# Shaping a minibinder for a MarR family regulator

The target is a DNA-binding transcriptional regulator of the MarR family, from Actinomycetes. The site is mostly helical, with many arginines set among patches of leucine and other nonpolar side chains.

Target sequence: MTSPAPDLATNLRVATLRLSRRLRRELVSSCTESQYAVLAALVHVGPLSPGELAERERVQAPSMTRTVAALEDVGLVARTKHPTDGRGVVVTITDAGREVVAETKRRRNAWLNQALAGLSEDERDTVARAAEILRRMTEG

The binder has 63 residues and meets the site mainly through two helices, with help from its loops and a strand.

Starting binder sequence: MEVFENKDEAFDYLDRAYDAGELDNTVVWQEDDGTIYGEKGTDDPEKMLKALIFILRYLFNNS

Modelled complex:
């Protein structure tokens, strides 16, 4: 194996971990990453049942129930009646919850765009191609 | 080997590994049942692939 030292797998893992750590620092201070993931999913998809949230976020149902309860307690989500299942509920995001997502995205984009501005044109092209490849890896 | 209930605990573990200079020696991965594990010093290729997928999902789903 003629990889650089450390090899590609290690370099990729460490680089993505360091990027994630930096972006995690931009999350608004009153919100956990588990809570933010629920809010982001609701913004992206719209109302979801707690079961659908648990499946999307790859967490067990009791954990998701606790996260949703915590978000509801602070007014970032609400539970409403399921539109097609009279006994079910869906979780909806509130205006306050939308603002948490929007503020976090503004912070993360500001930092990331500043970091990207320091790259050459070739480096930007390389990062774009790498991002596409990496995204496909998460879809398998 | 460590076991985490949620990604927040797993990220705390990774932050401690970063602070200790051990990030390149630390993996965190998630199994199909949702349980998240952390381990240091592994060379198991399957754990390393799962660890990469775990962090990539965070990056693409939460940014």
């Amino acid at each position: 194996m003629t990889s650089p030292a450390p090899d590609l797998a290690t370099n990729l893992r460490v680089a993505t971990l360091r990027l994630s750590r930096r972006l995690r620092r931009e999350l608004v201070s009153s919100c956990t990453e588990s809570q933010y993931a629920v809010l982001a999913a609701l913004v992206h998809v719209g109302p979801l049942s707690p079961g659908e949230l648990a499946e999307r976020e790859r967490v067990q149902a009791p954990s998701m129930t606790r996260t949703v309860a915590a978000l509801e307690d602070v007014g970032l989500v609400a539970r409403t009646k399921h539109p097609t299942d009279g006994r079910g509920v869906v979780v909806t995001i509130t205006d306050a919850g939308r603002e948490v997502v929007a503020e976090t995205k503004r912070r993360r984009n500001a930092w990331l765009n500043q970091a990207l501005a320091g790259l050459s044109e070739d480096e930007r092209d390389t990062v774009a191609r790498a991002a596409e490849i990496l995204r496909r890896m998460t879809e398998g | 080997m460590e076991v985490f209930e949620n990604k927040d605990e797993a990220f705390d573990y990774l932050d401690r590994a970063y602070d200790a200079g051990e990030l390149d020696n630390t993996v965190v991965w998630q199994e199909d049942d949702g349980t998240i594990y952390g381990e240091k010093g592994t060379d198991d290729p399957e754990k390393m692939l799962k660890a990469l997928i775990f962090i990539l999902r965070y990056l693409f789903n939460n940014s």

All structures and outcomes here are computed rather than measured, so read each effect on binding as a prediction. Every mutant is made from the best design so far, and its mutations carry forward only if it improves on that design.

## The first helix and the tail

The first mutant combines K7V and Y18F. In the binder's first helix, Lys7 rests against the target's Glu33 and Ser34, while Tyr18 lies along the target's Arg18 and Arg21. Compared with the starting design, the mutant shows a predicted gain in affinity, and both mutations are kept. Val7 and Phe18 have the same partners as before, so the contacts don't explain the gain or say which mutation supplies it.

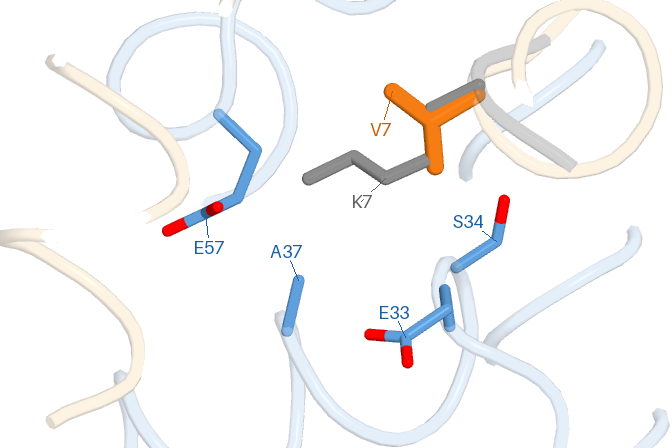
K7V near target Glu33, Ser34, Ala37 and Glu57, with the old side chain gray, the new one orange and target residues blue. The close-ups each come from a single predicted structure, whose polar contacts are dashed; the text goes by what most predictions agree on, which may be fewer bonds.

Next come D12K and S63I. The binder's Asp12, in the first helix, has no lasting contact with the target, and its terminal Ser63 only grazes target Lys105. In the model, the pair appears to leave the binder better at binding, and both carry forward. Lys12 still has no steady partner, but Ile63 settles against target Leu23 and Leu112. Covering these leucines is a plausible source of the gain, though the charge reversal may also contribute.

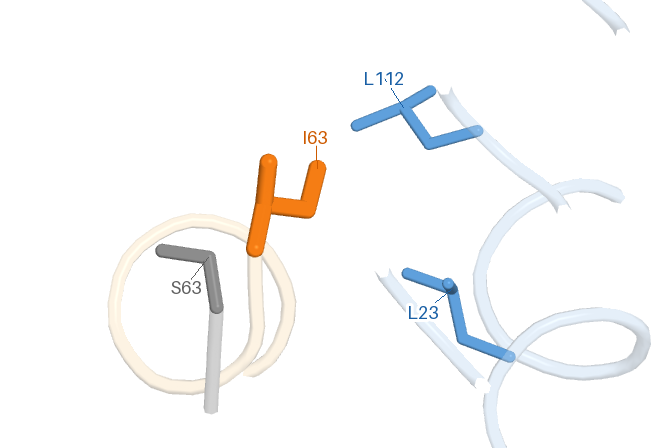
S63I beside target Leu23 and Leu112.

## Around the end of the second helix

L59E changes a leucine in the binder's second helix that nestles among target Thr16, Leu19 and Ser20. As a result, predicted affinity is lost. Glu59 hydrogen-bonds to target Ser20 but leaves the other two, and the binder's neighboring Tyr58 loses part of its hold. The new bond probably cannot repay the cost of putting a charge in a largely nonpolar spot.

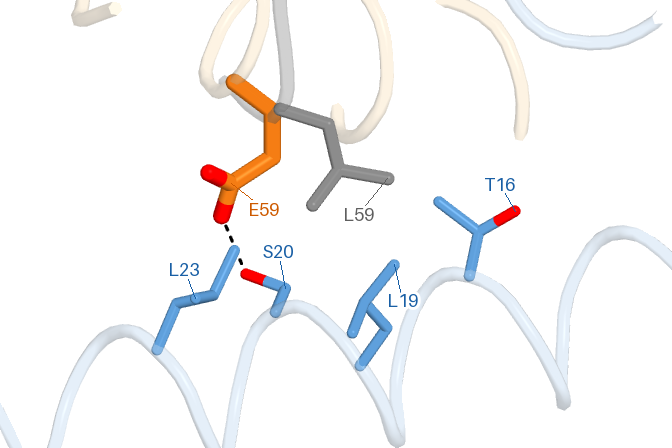
L59E among target Thr16, Leu19, Ser20 and Leu23.

V7I and I63L alter the binder's Val7, which touches target Glu33 and Ser34, and its Ile63, which touches target Leu23 and Leu112. Against the best design so far, predicted affinity is about the same, so neither is kept. Both replacements meet the same partners, suggesting that these positions accept similar aliphatic shapes.

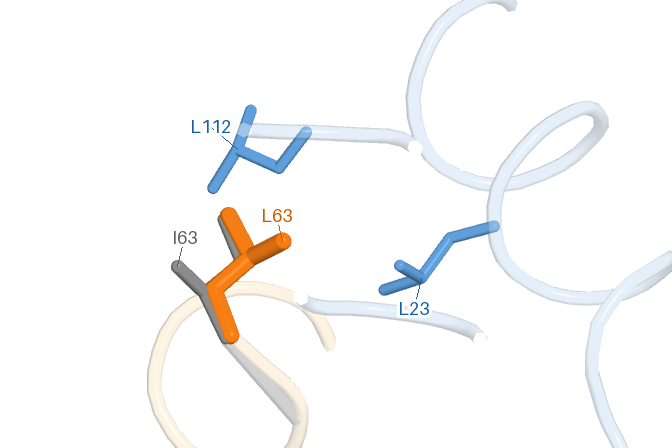
I63L beside target Leu23 and Leu112.

Y58P replaces a second-helix tyrosine that lies against target Ser20, Arg24 and Glu33 and hydrogen-bonds to Glu33 and Arg108. The modeled binder comes out worse at binding. Pro58 makes no steady contact, and the binder's Ile55 and Leu59 lose some packing. Removing the ring likely hurts, and proline may also distort the helix.

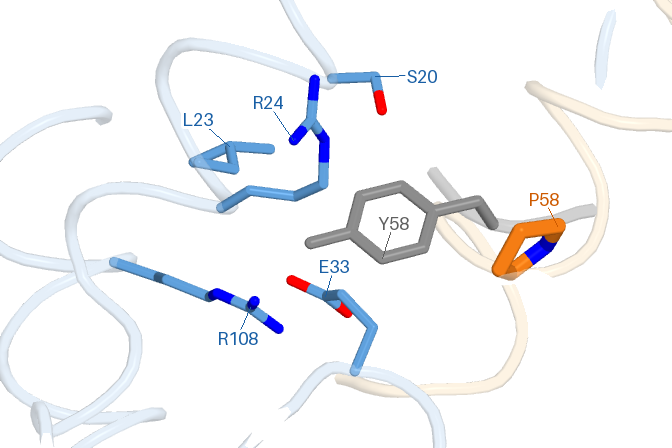
Y58P with target Ser20, Leu23, Arg24, Glu33 and Arg108.

## The faces of the two helices

D15Q and I55A change one residue in each helix. Binder Asp15 forms salt bridges with target Arg21 and Arg24, while binder Ile55 sits against target Thr16, Leu17 and Ser20. With these mutations, much of the predicted affinity is lost. The binder can no longer be placed reliably on the target, so there are no new contacts to interpret. Lost charge, lost bulk or both could be responsible.

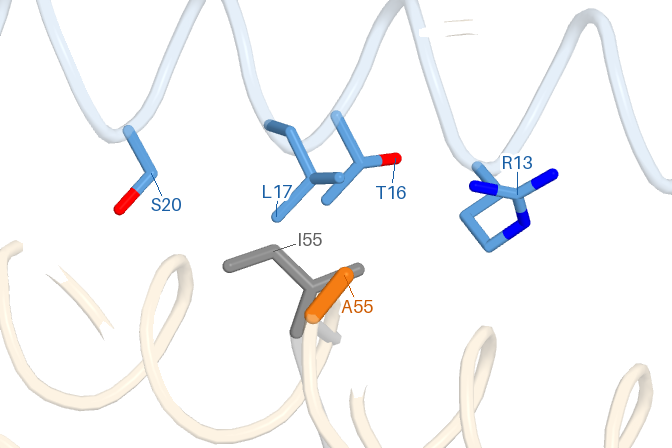
I55A with target Arg13, Thr16, Leu17 and Ser20.

D8N and F11T both fall in the first helix. Binder Asp8 hydrogen-bonds to the backbone of target Glu33 and Ser34 and to the Ser34 side chain, and binder Phe11 leans on target Arg24 and Glu33. Relative to the best design so far, this mutant shows a large predicted loss of affinity. Its position on the target is also uncertain, and the effects of removing a charge and a ring cannot be separated.

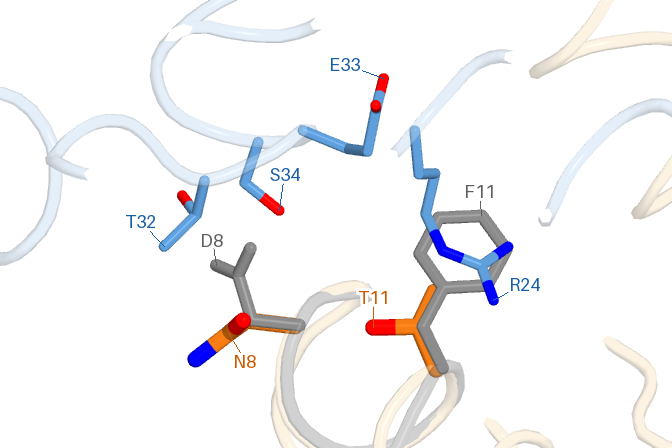
D8N and F11T with target Arg24, Thr32, Glu33 and Ser34.

F18Y restores the binder's original tyrosine beside target Arg18 and Arg21, while I53V trims a second-helix residue that just brushes target Met137 and Thr138. In the model, the binder appears no better or worse, so Phe18 and Ile53 stay. The contacts are unchanged too. This hints that K7V mattered more than Y18F earlier, although neither is tested alone.

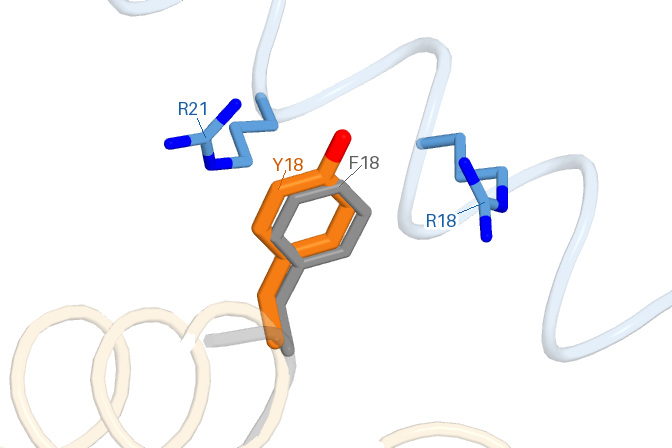
F18Y beside target Arg18 and Arg21.

I55D and Y58F come together. Binder Ile55 covers target Thr16, Leu17 and Ser20, and binder Tyr58 hydrogen-bonds to target Glu33 and Arg108. The result is a loss of computed affinity. Asp55 gains hydrogen bonds to target Thr16, Ser20 and the Leu17 backbone, while Phe58 keeps the ring's packing without its hydrogen bonds. Stripping water from the aspartate may cost more than its bonds return, but the missing hydroxyl could also matter.

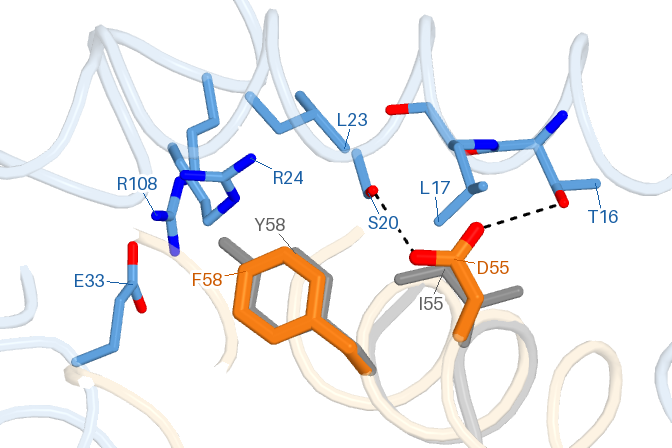
I55D and Y58F with target Thr16, Leu17, Ser20, Arg24, Glu33 and Arg108.

D15S alone replaces the binder aspartate that pairs with target Arg21 and Arg24. Compared with the best design so far, predicted affinity falls sharply. Ser15 scarcely reaches Arg24, and the salt bridges are gone. These arginines seem to need a negative partner, which may also help explain the mutant containing D15Q.

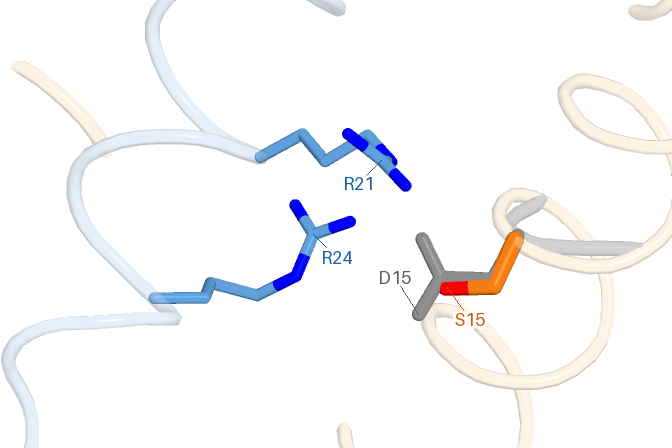
D15S beside target Arg21 and Arg24.

## Polar contacts around the site

D24F changes a binder loop residue whose backbone hydrogen-bonds to target Arg13, and N62Q lengthens a second-helix residue that hydrogen-bonds to target Arg108. In the model, they appear to weaken binding. Phe24 keeps the backbone bond and adds packing against target Pro6, Thr10 and Val14, while Gln62 touches Arg108 without bonding to it. The extra packing apparently fails to offset the loss of that bond, the aspartate's charge or both.

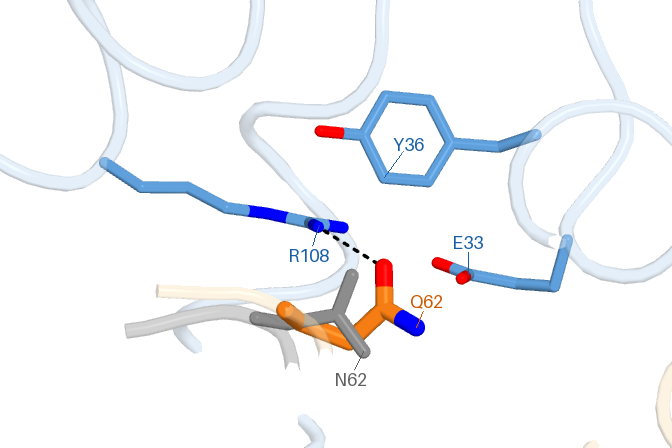
N62Q near target Glu33, Tyr36 and Arg108.

D8S shortens the binder aspartate that hydrogen-bonds to target Glu33 and Ser34. As a result, a great deal of predicted affinity is lost. Ser8 still bonds to both residues, though it no longer packs against them. They sit at the start of a target helix, where exposed backbone NH groups favor a nearby negative charge, so a neutral hydroxyl is probably a poor substitute for the carboxylate.

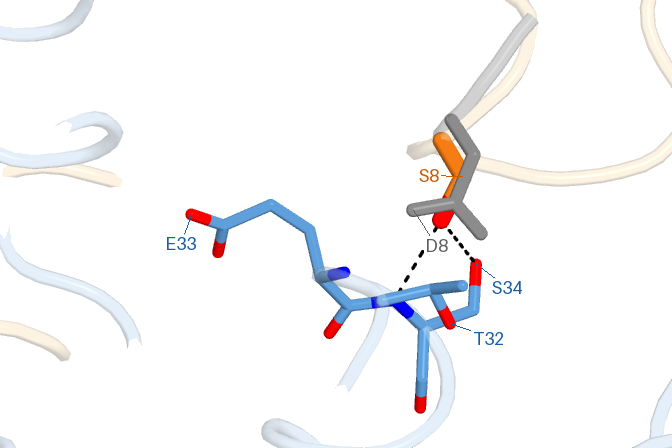
D8S with target Thr32, Glu33 and Ser34.

E31R reverses the charge of a binder strand residue in glancing contact with target Arg58. Next to the best design so far, the mutant shows lower predicted affinity. Arg31 finds no steady partner. Since charges act at a distance, it may be repelled by this arginine-rich surface.

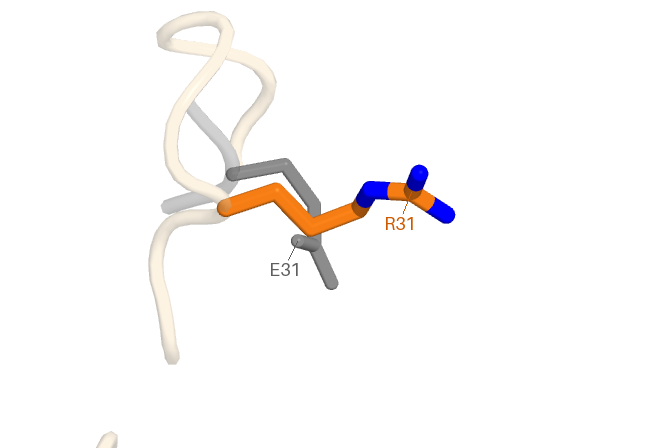
E31R, with no target residue close enough to be drawn.

## The middle of the interface and the adjoining loop

Y58W puts a larger ring where binder Tyr58 meets target Ser20, Arg24, Glu33 and Arg108. In the model, this appears to leave the binder better at binding, and Trp58 is kept. The tyrosine's hydrogen bonds disappear, but the indole retains its packing and extends it to target Leu23 and Arg108. Broad surface contact seems to be worth more here than those bonds.

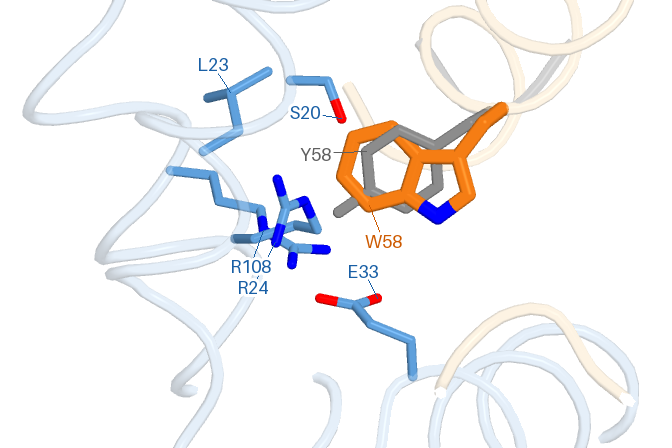
Y58W among target Ser20, Leu23, Arg24, Glu33 and Arg108.

Next door, R57T removes a binder arginine that rests on target Thr138, close to the like charge of target Arg58. Predicted affinity is neither gained nor lost, and Arg57 stays. Thr57 avoids the charge conflict but only skims Thr138, so the two effects may cancel.

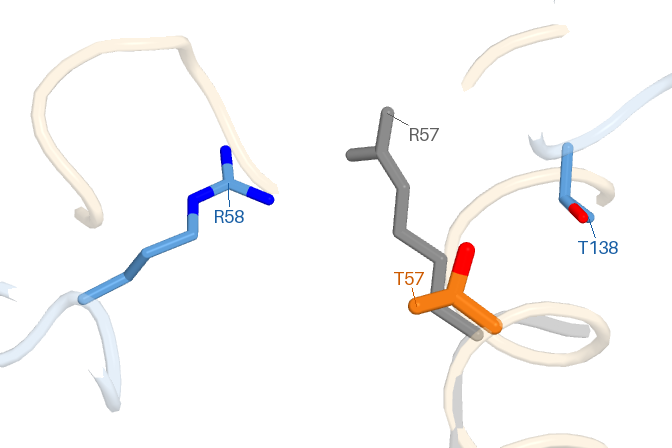
R57T near target Arg58 and Thr138.

L23D and V27E introduce two acids. The binder's own Leu23, in a loop, touches target Leu17 and bonds through its backbone to target Arg13, which also contacts Val27 on the binder's strand. Against the best design so far, the mutant shows a large predicted loss of affinity. Asp23 and Glu27 form salt bridges with target Arg18 and Arg13, respectively, but position 23 leaves Leu17, and binder residues 23 and 26 lose their backbone bonds to Arg13. The new charge pairs probably cannot replace that close fit.

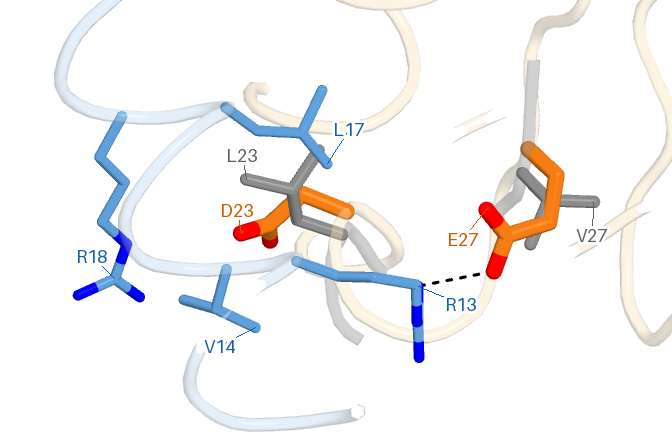
L23D and V27E with target Arg13, Val14, Leu17 and Arg18.

## Around the target's Arg24 and Glu33

D8L puts a nonpolar side chain where binder Asp8 hydrogen-bonds to target Glu33 and Ser34. The modeled binder appears far worse at binding. Leu8 touches Glu33 without those bonds, and the salt bridge from binder Glu5 to target Arg66 also goes. Together with D8S, this suggests that the start of this target helix favors a charged hydrogen-bond acceptor.

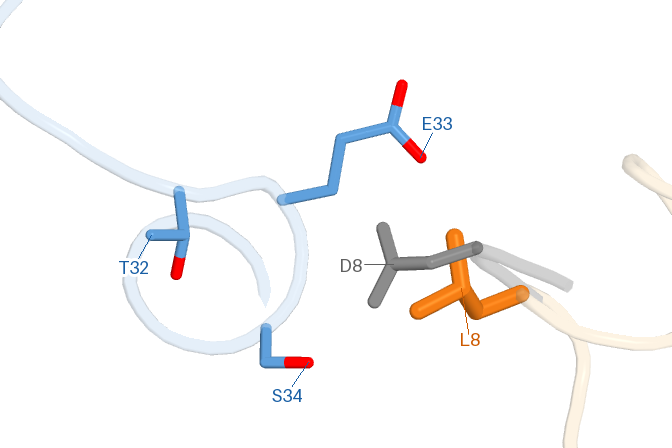
D8L with target Thr32, Glu33 and Ser34.

V7I and D15S revisit binder Val7, beside target Glu33 and Ser34, and binder Asp15, paired with target Arg21 and Arg24. Together they cost much of the predicted affinity. Ile7 keeps the valine's contacts, while Ser15 again gives up the salt bridges. D15S is the likely cause, given its similar effect alone.

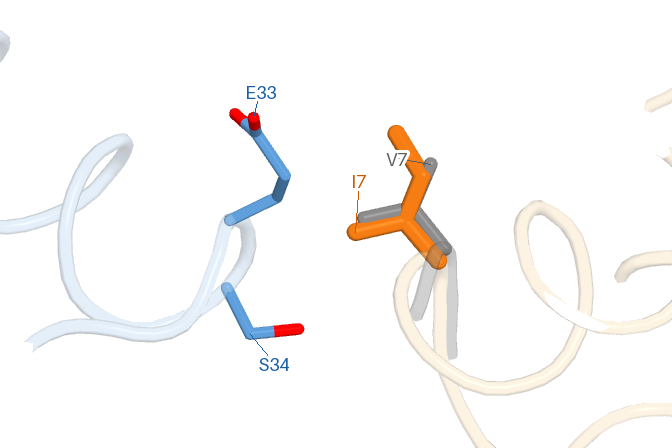
V7I beside target Glu33 and Ser34.

W58S removes the binder ring that spans target Ser20, Leu23, Arg24, Glu33 and Arg108. Compared with the best design so far, the mutant shows a steep drop in predicted affinity. Ser58 makes only faint contact with target Ser20, and the binder's Leu59 and Phe60 lose some packing. Serine is presumably too small to fill the space.

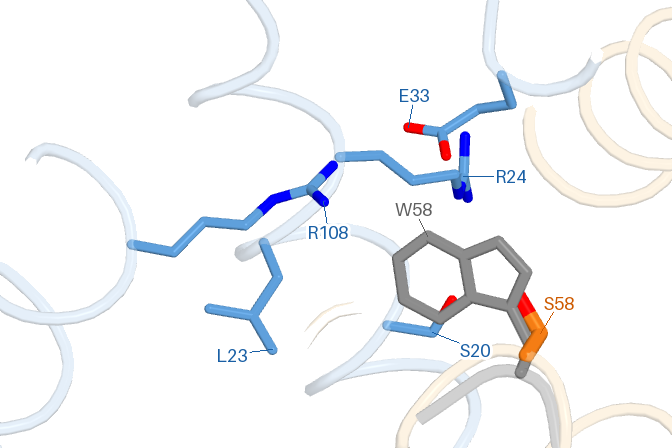
W58S with target Ser20, Leu23, Arg24, Glu33 and Arg108.

## The whole interface

The best design overall carries K7V, D12K, Y18F, Y58W and S63I. It is predicted to bind far better than the starting design, and its interface is modeled with confidence.

Final binder sequence: MEVFENVDEAFKYLDRAFDAGELDNTVVWQEDDGTIYGEKGTDDPEKMLKALIFILRWLFNNI

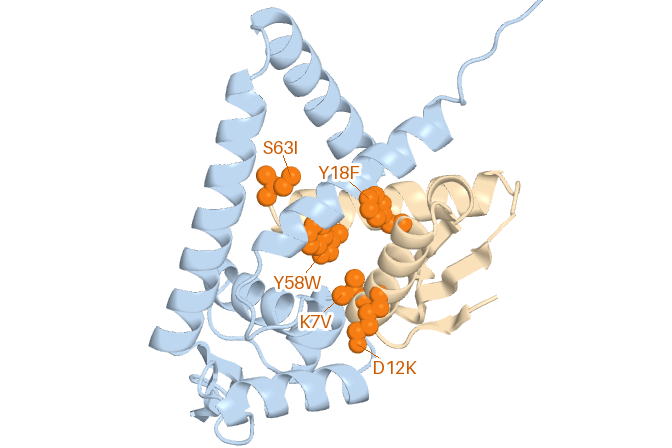
The final complex, with the target pale blue, the binder pale orange and the side chains that differ from the start as orange spheres.

On the binder's first helix, the predictions favor two well-placed acids: Asp8 at the helix start formed by target Glu33 and Ser34, and Asp15 facing target Arg21 and Arg24. Position 7 appears to accept valine or isoleucine, and position 18 phenylalanine or tyrosine.

On the second helix, they favor a large aromatic at position 58, with tryptophan the best of those tried, and a nonpolar leucine at 59. Evidence from paired mutations also supports nonpolar side chains at binder positions 23, 27 and 55, and isoleucine or leucine at 63 to cover target Leu23 and Leu112.

The predictions argue against neutralizing the binder's Asp8 or Asp15, putting serine or proline at 58, or making position 31 positive. They also discourage trading nonpolar contacts for acids: despite the target's many arginines, every mutant that does so is predicted to bind more weakly, even when it gains hydrogen bonds or salt bridges.